An arginine on a strand of the target, a HAD family hydrolase from Saccharopolyspora, offers a binder both a long side chain to lie against and a backbone open to hydrogen bonding. Nearby are several phenylalanines and a helix bearing hydrophobic and basic side chains.

Target sequence: MPDDEFAALVQEEADGSPPRVFALVEEYGQREDCEIFAWGLEFGKRAAVFDLDGTLFARCASADGAHALFSRIRNVRLAWPSAAAPQPRG

Starting minibinder, 63 residues: MSEEEMKAVIKRIAKEGLKLYKVTGDEEKAANKVVSMMSRYTDNGKDYNEALDKFISIVKEYN

All structures and binding outcomes here are computed predictions, with no measured affinities behind them. In the starting model, binder helix 2 lies across target F57, A58, F70 and I73, the following loop meets target R59, and helix 3 extends from there to target L69, R72 and I73. Each mutant is made from and compared with the baseline, the best design so far.

The binding prediction for E28->D with D43->G is a loss. In the baseline, E28 on binder helix 2 forms a salt bridge with target R74, and binder loop residue D43 rests against target R59. Aspartate shortens the acid's reach, while glycine removes a side chain and may loosen the loop. The mutant cannot be placed reliably on the target, and either replacement could be responsible.

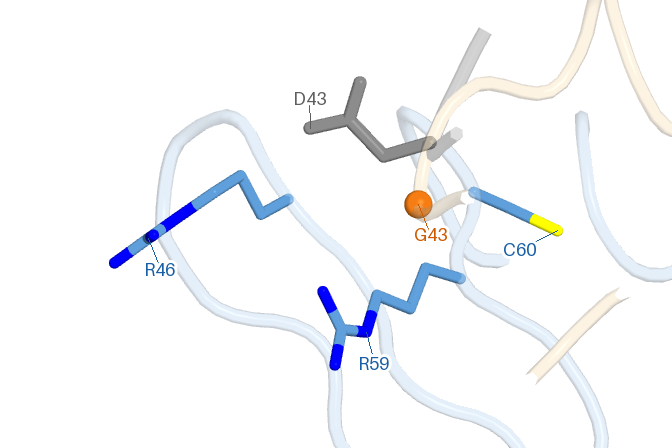
D43->G near target R46, R59 and C60, with the old side chain gray, the new one orange and target residues blue. Only one of the repeated predictions is pictured each time, with dashes for its possible hydrogen bonds; the text counts only contacts that most of the models share.

What R40->L with D53->S does to predicted binding is reduce it sharply. R40 on binder helix 2 only grazes target R59, whereas D53 on helix 3 pairs with the charge of target R72. Losing that salt bridge is the more obvious explanation, but the replacements are not separated and the mutant has no dependable bound model.

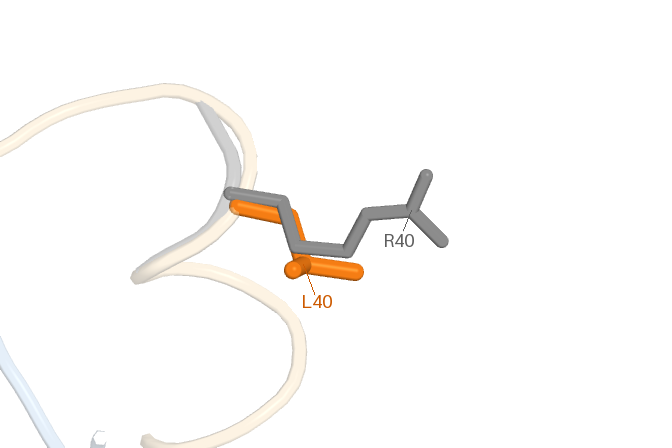
R40->L, with the mutant laid onto the baseline pose and no target residue close enough to draw.

In predicted binding, the Y48->R mutant is severely impaired. Y48 on binder helix 3 lies against target A58, R59 and L69 and hydrogen-bonds to the R59 backbone, linking strand and helix. No clear docking arrangement emerges with arginine, which probably fits this surface poorly and brings a positive charge beside target R59.

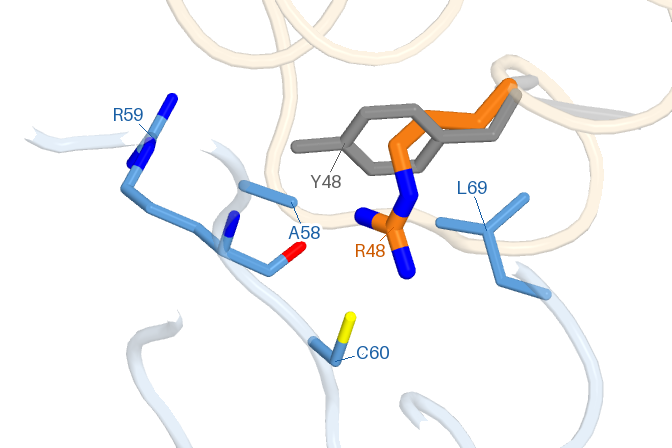
Y48->R laid onto the baseline pose, with target A58, R59, C60 and L69.

Binding after G45->L is predicted to be much stronger. Glycine at this position of binder helix 3 makes no lasting contact, while leucine reaches A68 and L69 on the target helix. Binder D43 also gains contact with target C60. Leucine plausibly covers unused hydrophobic surface and may steady its own helix better than glycine. This mutant becomes the baseline.

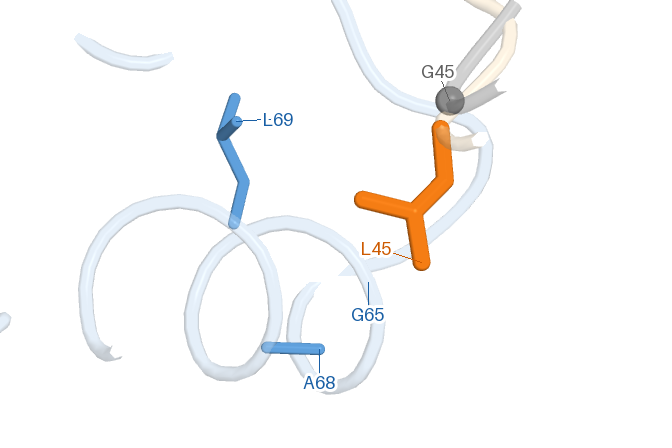
G45->L beside target G65, A68 and L69.

With E28->F, the modelled interaction is undermined. Binder position 28 gives up its salt bridge to target R74, and the new ring leans on target I73 instead. That hydrophobic contact apparently does not make up for leaving the arginine unengaged.

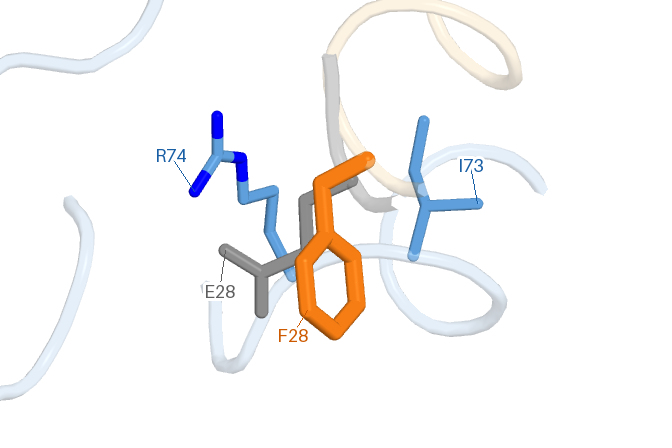
E28->F with target I73 and R74.

The E28->K mutant, modelled in complex with the target, appears to be a stronger binder. The salt bridge disappears here too, but lysine lies along both target I73 and R74. Charge alone would argue against it, so the benefit may come from its flexible hydrocarbon stem fitting both residues, where phenylalanine meets only the isoleucine. K28 joins L45 in the baseline.

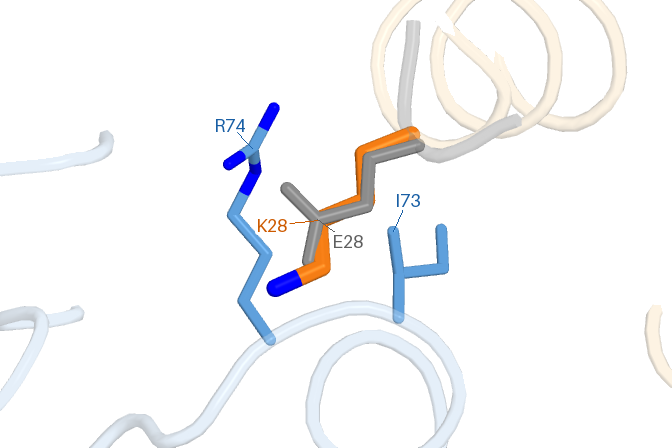
E28->K with target I73 and R74.

The computed verdict on T42->E is a large loss of binding. Binder loop residue T42 makes a backbone-mediated hydrogen bond with target R59, and the glutamate mutant yields no trustworthy complex. Although an acid near arginine looks attractive, the compact, branched threonine may be needed to shape the loop for that bond.

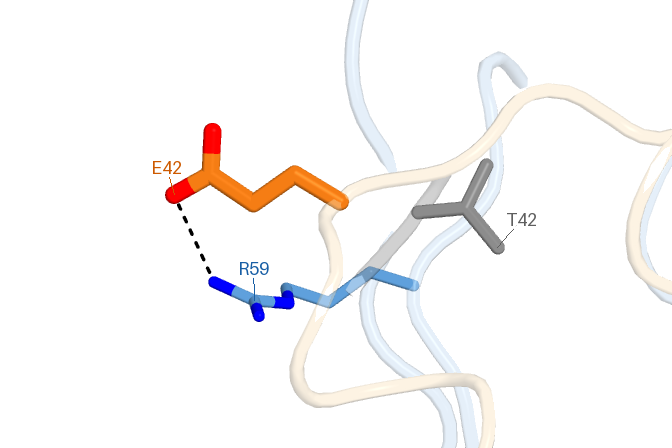
T42->E next to target R59.

Relative to the baseline, I56->Q does essentially nothing to predicted binding. Isoleucine on binder helix 3 only brushes target R72, and glutamine forms a hydrogen bond with it. At the interface edge, such a bond may be worth little more than the bonds to water it displaces. The baseline keeps I56.

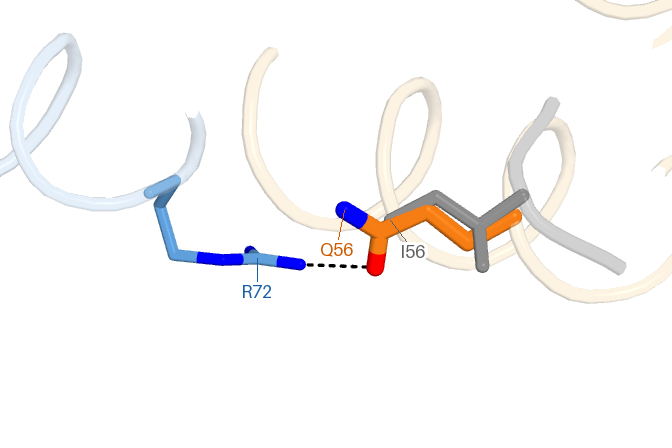
I56->Q next to target R72.

As a binder, the A30->V mutant is predicted to be impaired. Neither residue at this helix 2 position contacts the target consistently, yet binder K28 loses its contact with target I73. The effect is presumably indirect, since valine is bulkier, suits helices less well and could shift its neighbors.

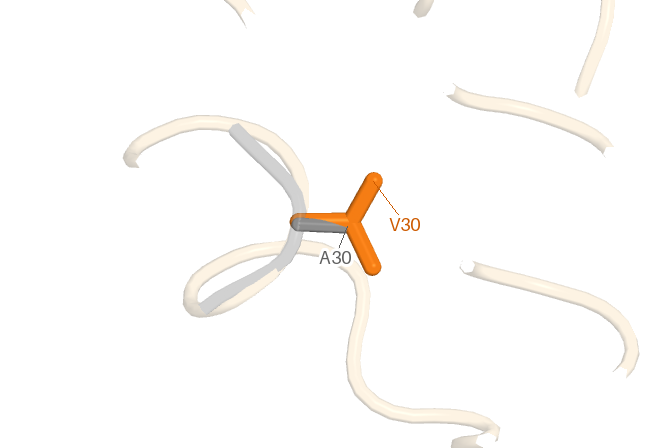
A30->V, with no target residue near enough to be shown.

Expected binding after S39->R with D43->P is far weaker. S39 on binder helix 2 sits against target A58 and shares a backbone hydrogen bond with target R59, while binder D43 touches target R59 and C60. Arginine could crowd this close approach and proline could distort the loop. The mutant's placement is too uncertain to confirm either idea.

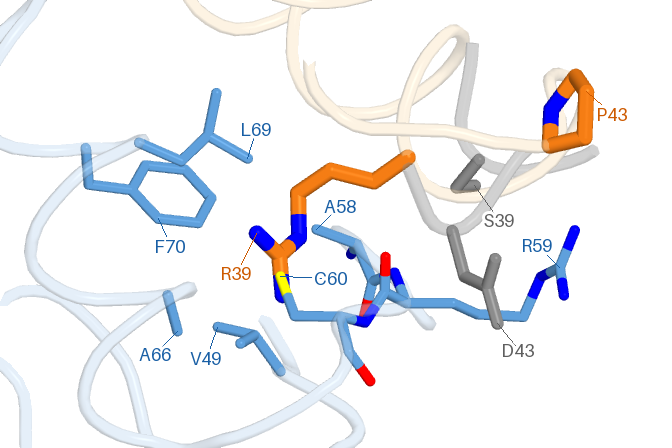
S39->R and D43->P laid onto the baseline pose, with target V49, A58, R59, C60, A66, L69 and F70.

With N32->L and I58->L together, the predicted interaction is reinforced. In the baseline, N32 on binder helix 2 meets target F37 and F57. Leucine keeps these and adds target F70 and I73, and binder N49 gains a backbone hydrogen bond with target R72. Binder position 58, on helix 3, has no persistent target contact in either form. A better hydrophobic match at position 32 is therefore the likelier cause, though it is not isolated. Both replacements enter the baseline.

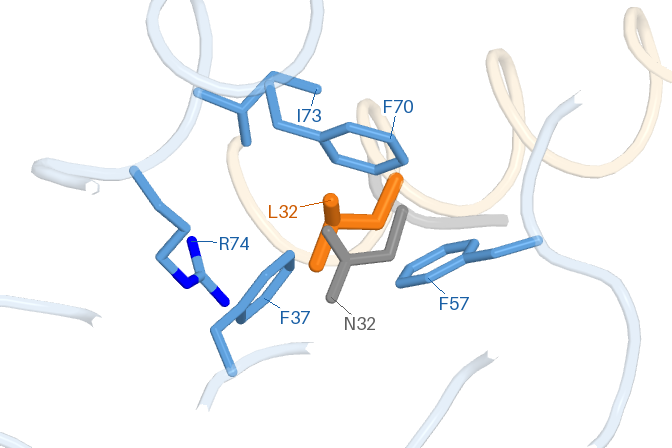
N32->L among target F37, F57, F70, I73 and R74.

Modelled with the target, the L32->F mutant seems a weaker binder. The ring retains target F37, F70 and I73 but trades F57 for R74. Elsewhere, binder S36 parts from target F57, binder Y48 from target A58, and binder T42 loses its hydrogen bond with target R59. These scattered losses suggest that the larger side chain changes how the whole binder sits.

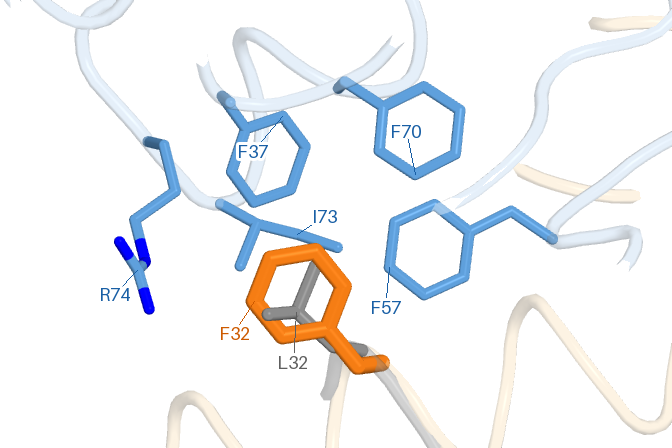
L32->F among target F37, F57, F70, I73 and R74.

The binding prediction for L32->N with N49->E is a loss. Asparagine at binder position 32 keeps only target F57, which binder V35 now also touches. On binder helix 3, N49 hydrogen-bonds with target R72, whereas glutamate hardly reaches it despite the complementary charge. Both the thinner hydrophobic contact and the missing hydrogen bonds may contribute.

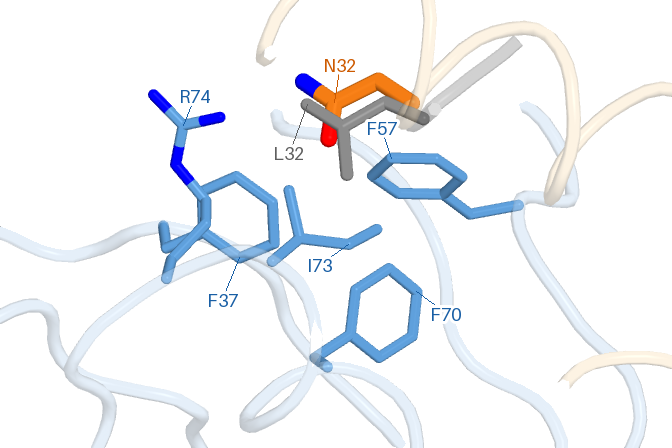
L32->N among target F37, F57, F70, I73 and R74.

The S36->F replacement does little to computed binding. Serine and phenylalanine on binder helix 2 both rest against target F57, so the ring finds no new partner, and binder N49 loses its backbone hydrogen bond with target R72. The position seems to tolerate bulk without profiting from it, and the baseline retains S36.

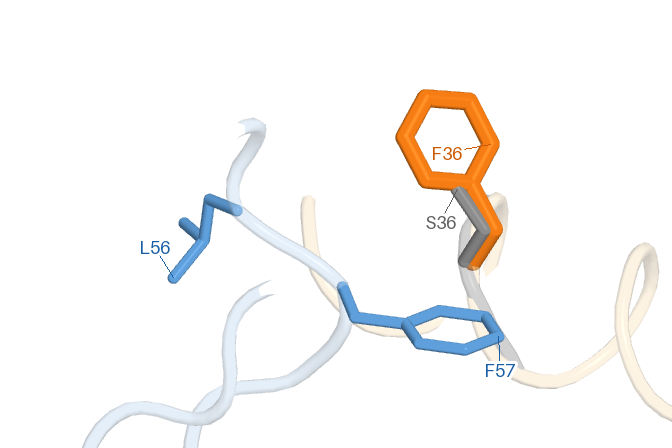
S36->F beside target L56 and F57.

In modelled binding, the Y48->D mutant is greatly impaired. Aspartate still touches target L69 but loses the tyrosine's contacts with target A58 and R59, including the hydrogen bond to the backbone. Binder K28 also separates from target I73. As both charges fare badly at binder position 48, the ring's shape and the hydroxyl's reach are probably what matter.

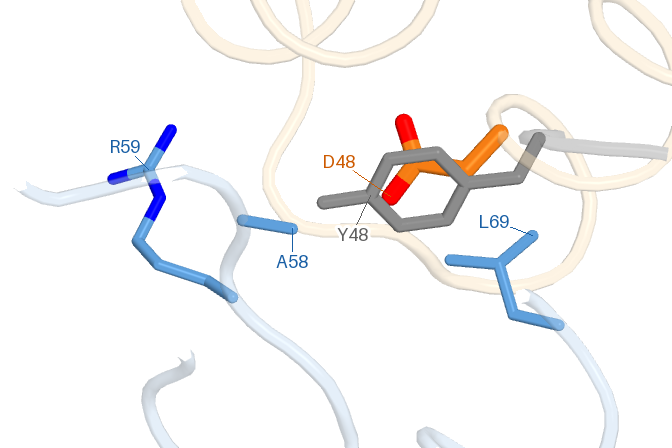
Y48->D with target A58, R59 and L69.

Binding after L32->Y is computed to be weaker. Tyrosine keeps all of leucine's partners and also touches and hydrogen-bonds to target R74, while binder D43 gains a salt bridge with target R46 and a main-chain hydrogen bond with target A61. However, binder S36, T42 and Y48 lose the same contacts as with L32->F. An aromatic ring again appears to reseat the binder, at a cost the new polar bonds do not repay.

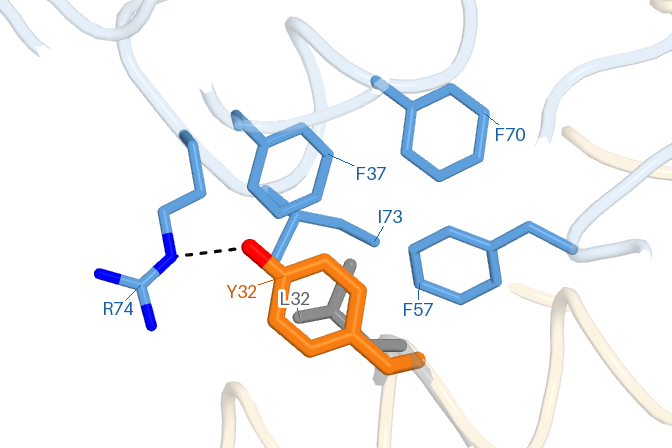
L32->Y among target F37, F57, F70, I73 and R74.

With A31->M, the predicted interaction is essentially undisturbed. Both residues contact target I73 from binder helix 2, but in the mutant binder L52 no longer does. Methionine may simply take over surface that was already covered, and it is not carried forward.

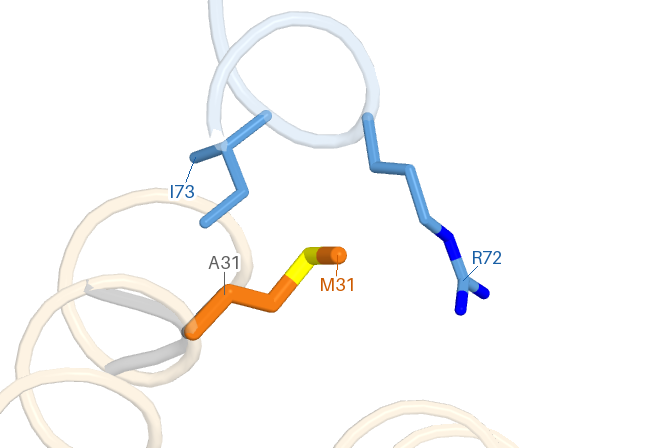
A31->M beside target R72 and I73.

The best design overall carries E28->K, N32->L, G45->L and I58->L. It is predicted to bind far better than the start, and its interface is modelled with confidence.

Final sequence: MSEEEMKAVIKRIAKEGLKLYKVTGDEKKAALKVVSMMSRYTDNLKDYNEALDKFISLVKEYN

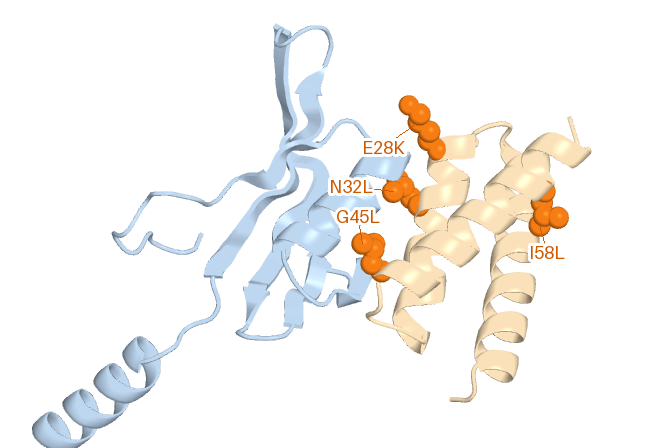
The final complex, with the target pale blue, the binder pale orange and side chains that differ from the start as orange spheres.

Against this target, the predictions favor well-fitted hydrophobic side chains flanked by polar contacts. On binder helix 2, leucine at position 32 suits the cluster of target F37, F57, F70 and I73, supported by binder A31 and V35, and lysine is preferred to glutamate or phenylalanine at position 28. On helix 3, they favor leucine at 45 over target L69 and tyrosine at 48 reaching the backbone of target R59. Binder S39, T42 and D43 are best retained around that arginine, as are binder N49, L52 and D53 around target R72, although of these only T42 is tested alone.

The predictions disfavor aromatic rings at binder position 32, a charge at 48, glutamate at 42 and valine at 30. Extra bulk at 31 or 36 and a peripheral hydrogen bond from 56 bring no expected gain. Added contacts appear most useful when they cover hydrophobic target surface while leaving the binder seated along the strand from target F57 to C60.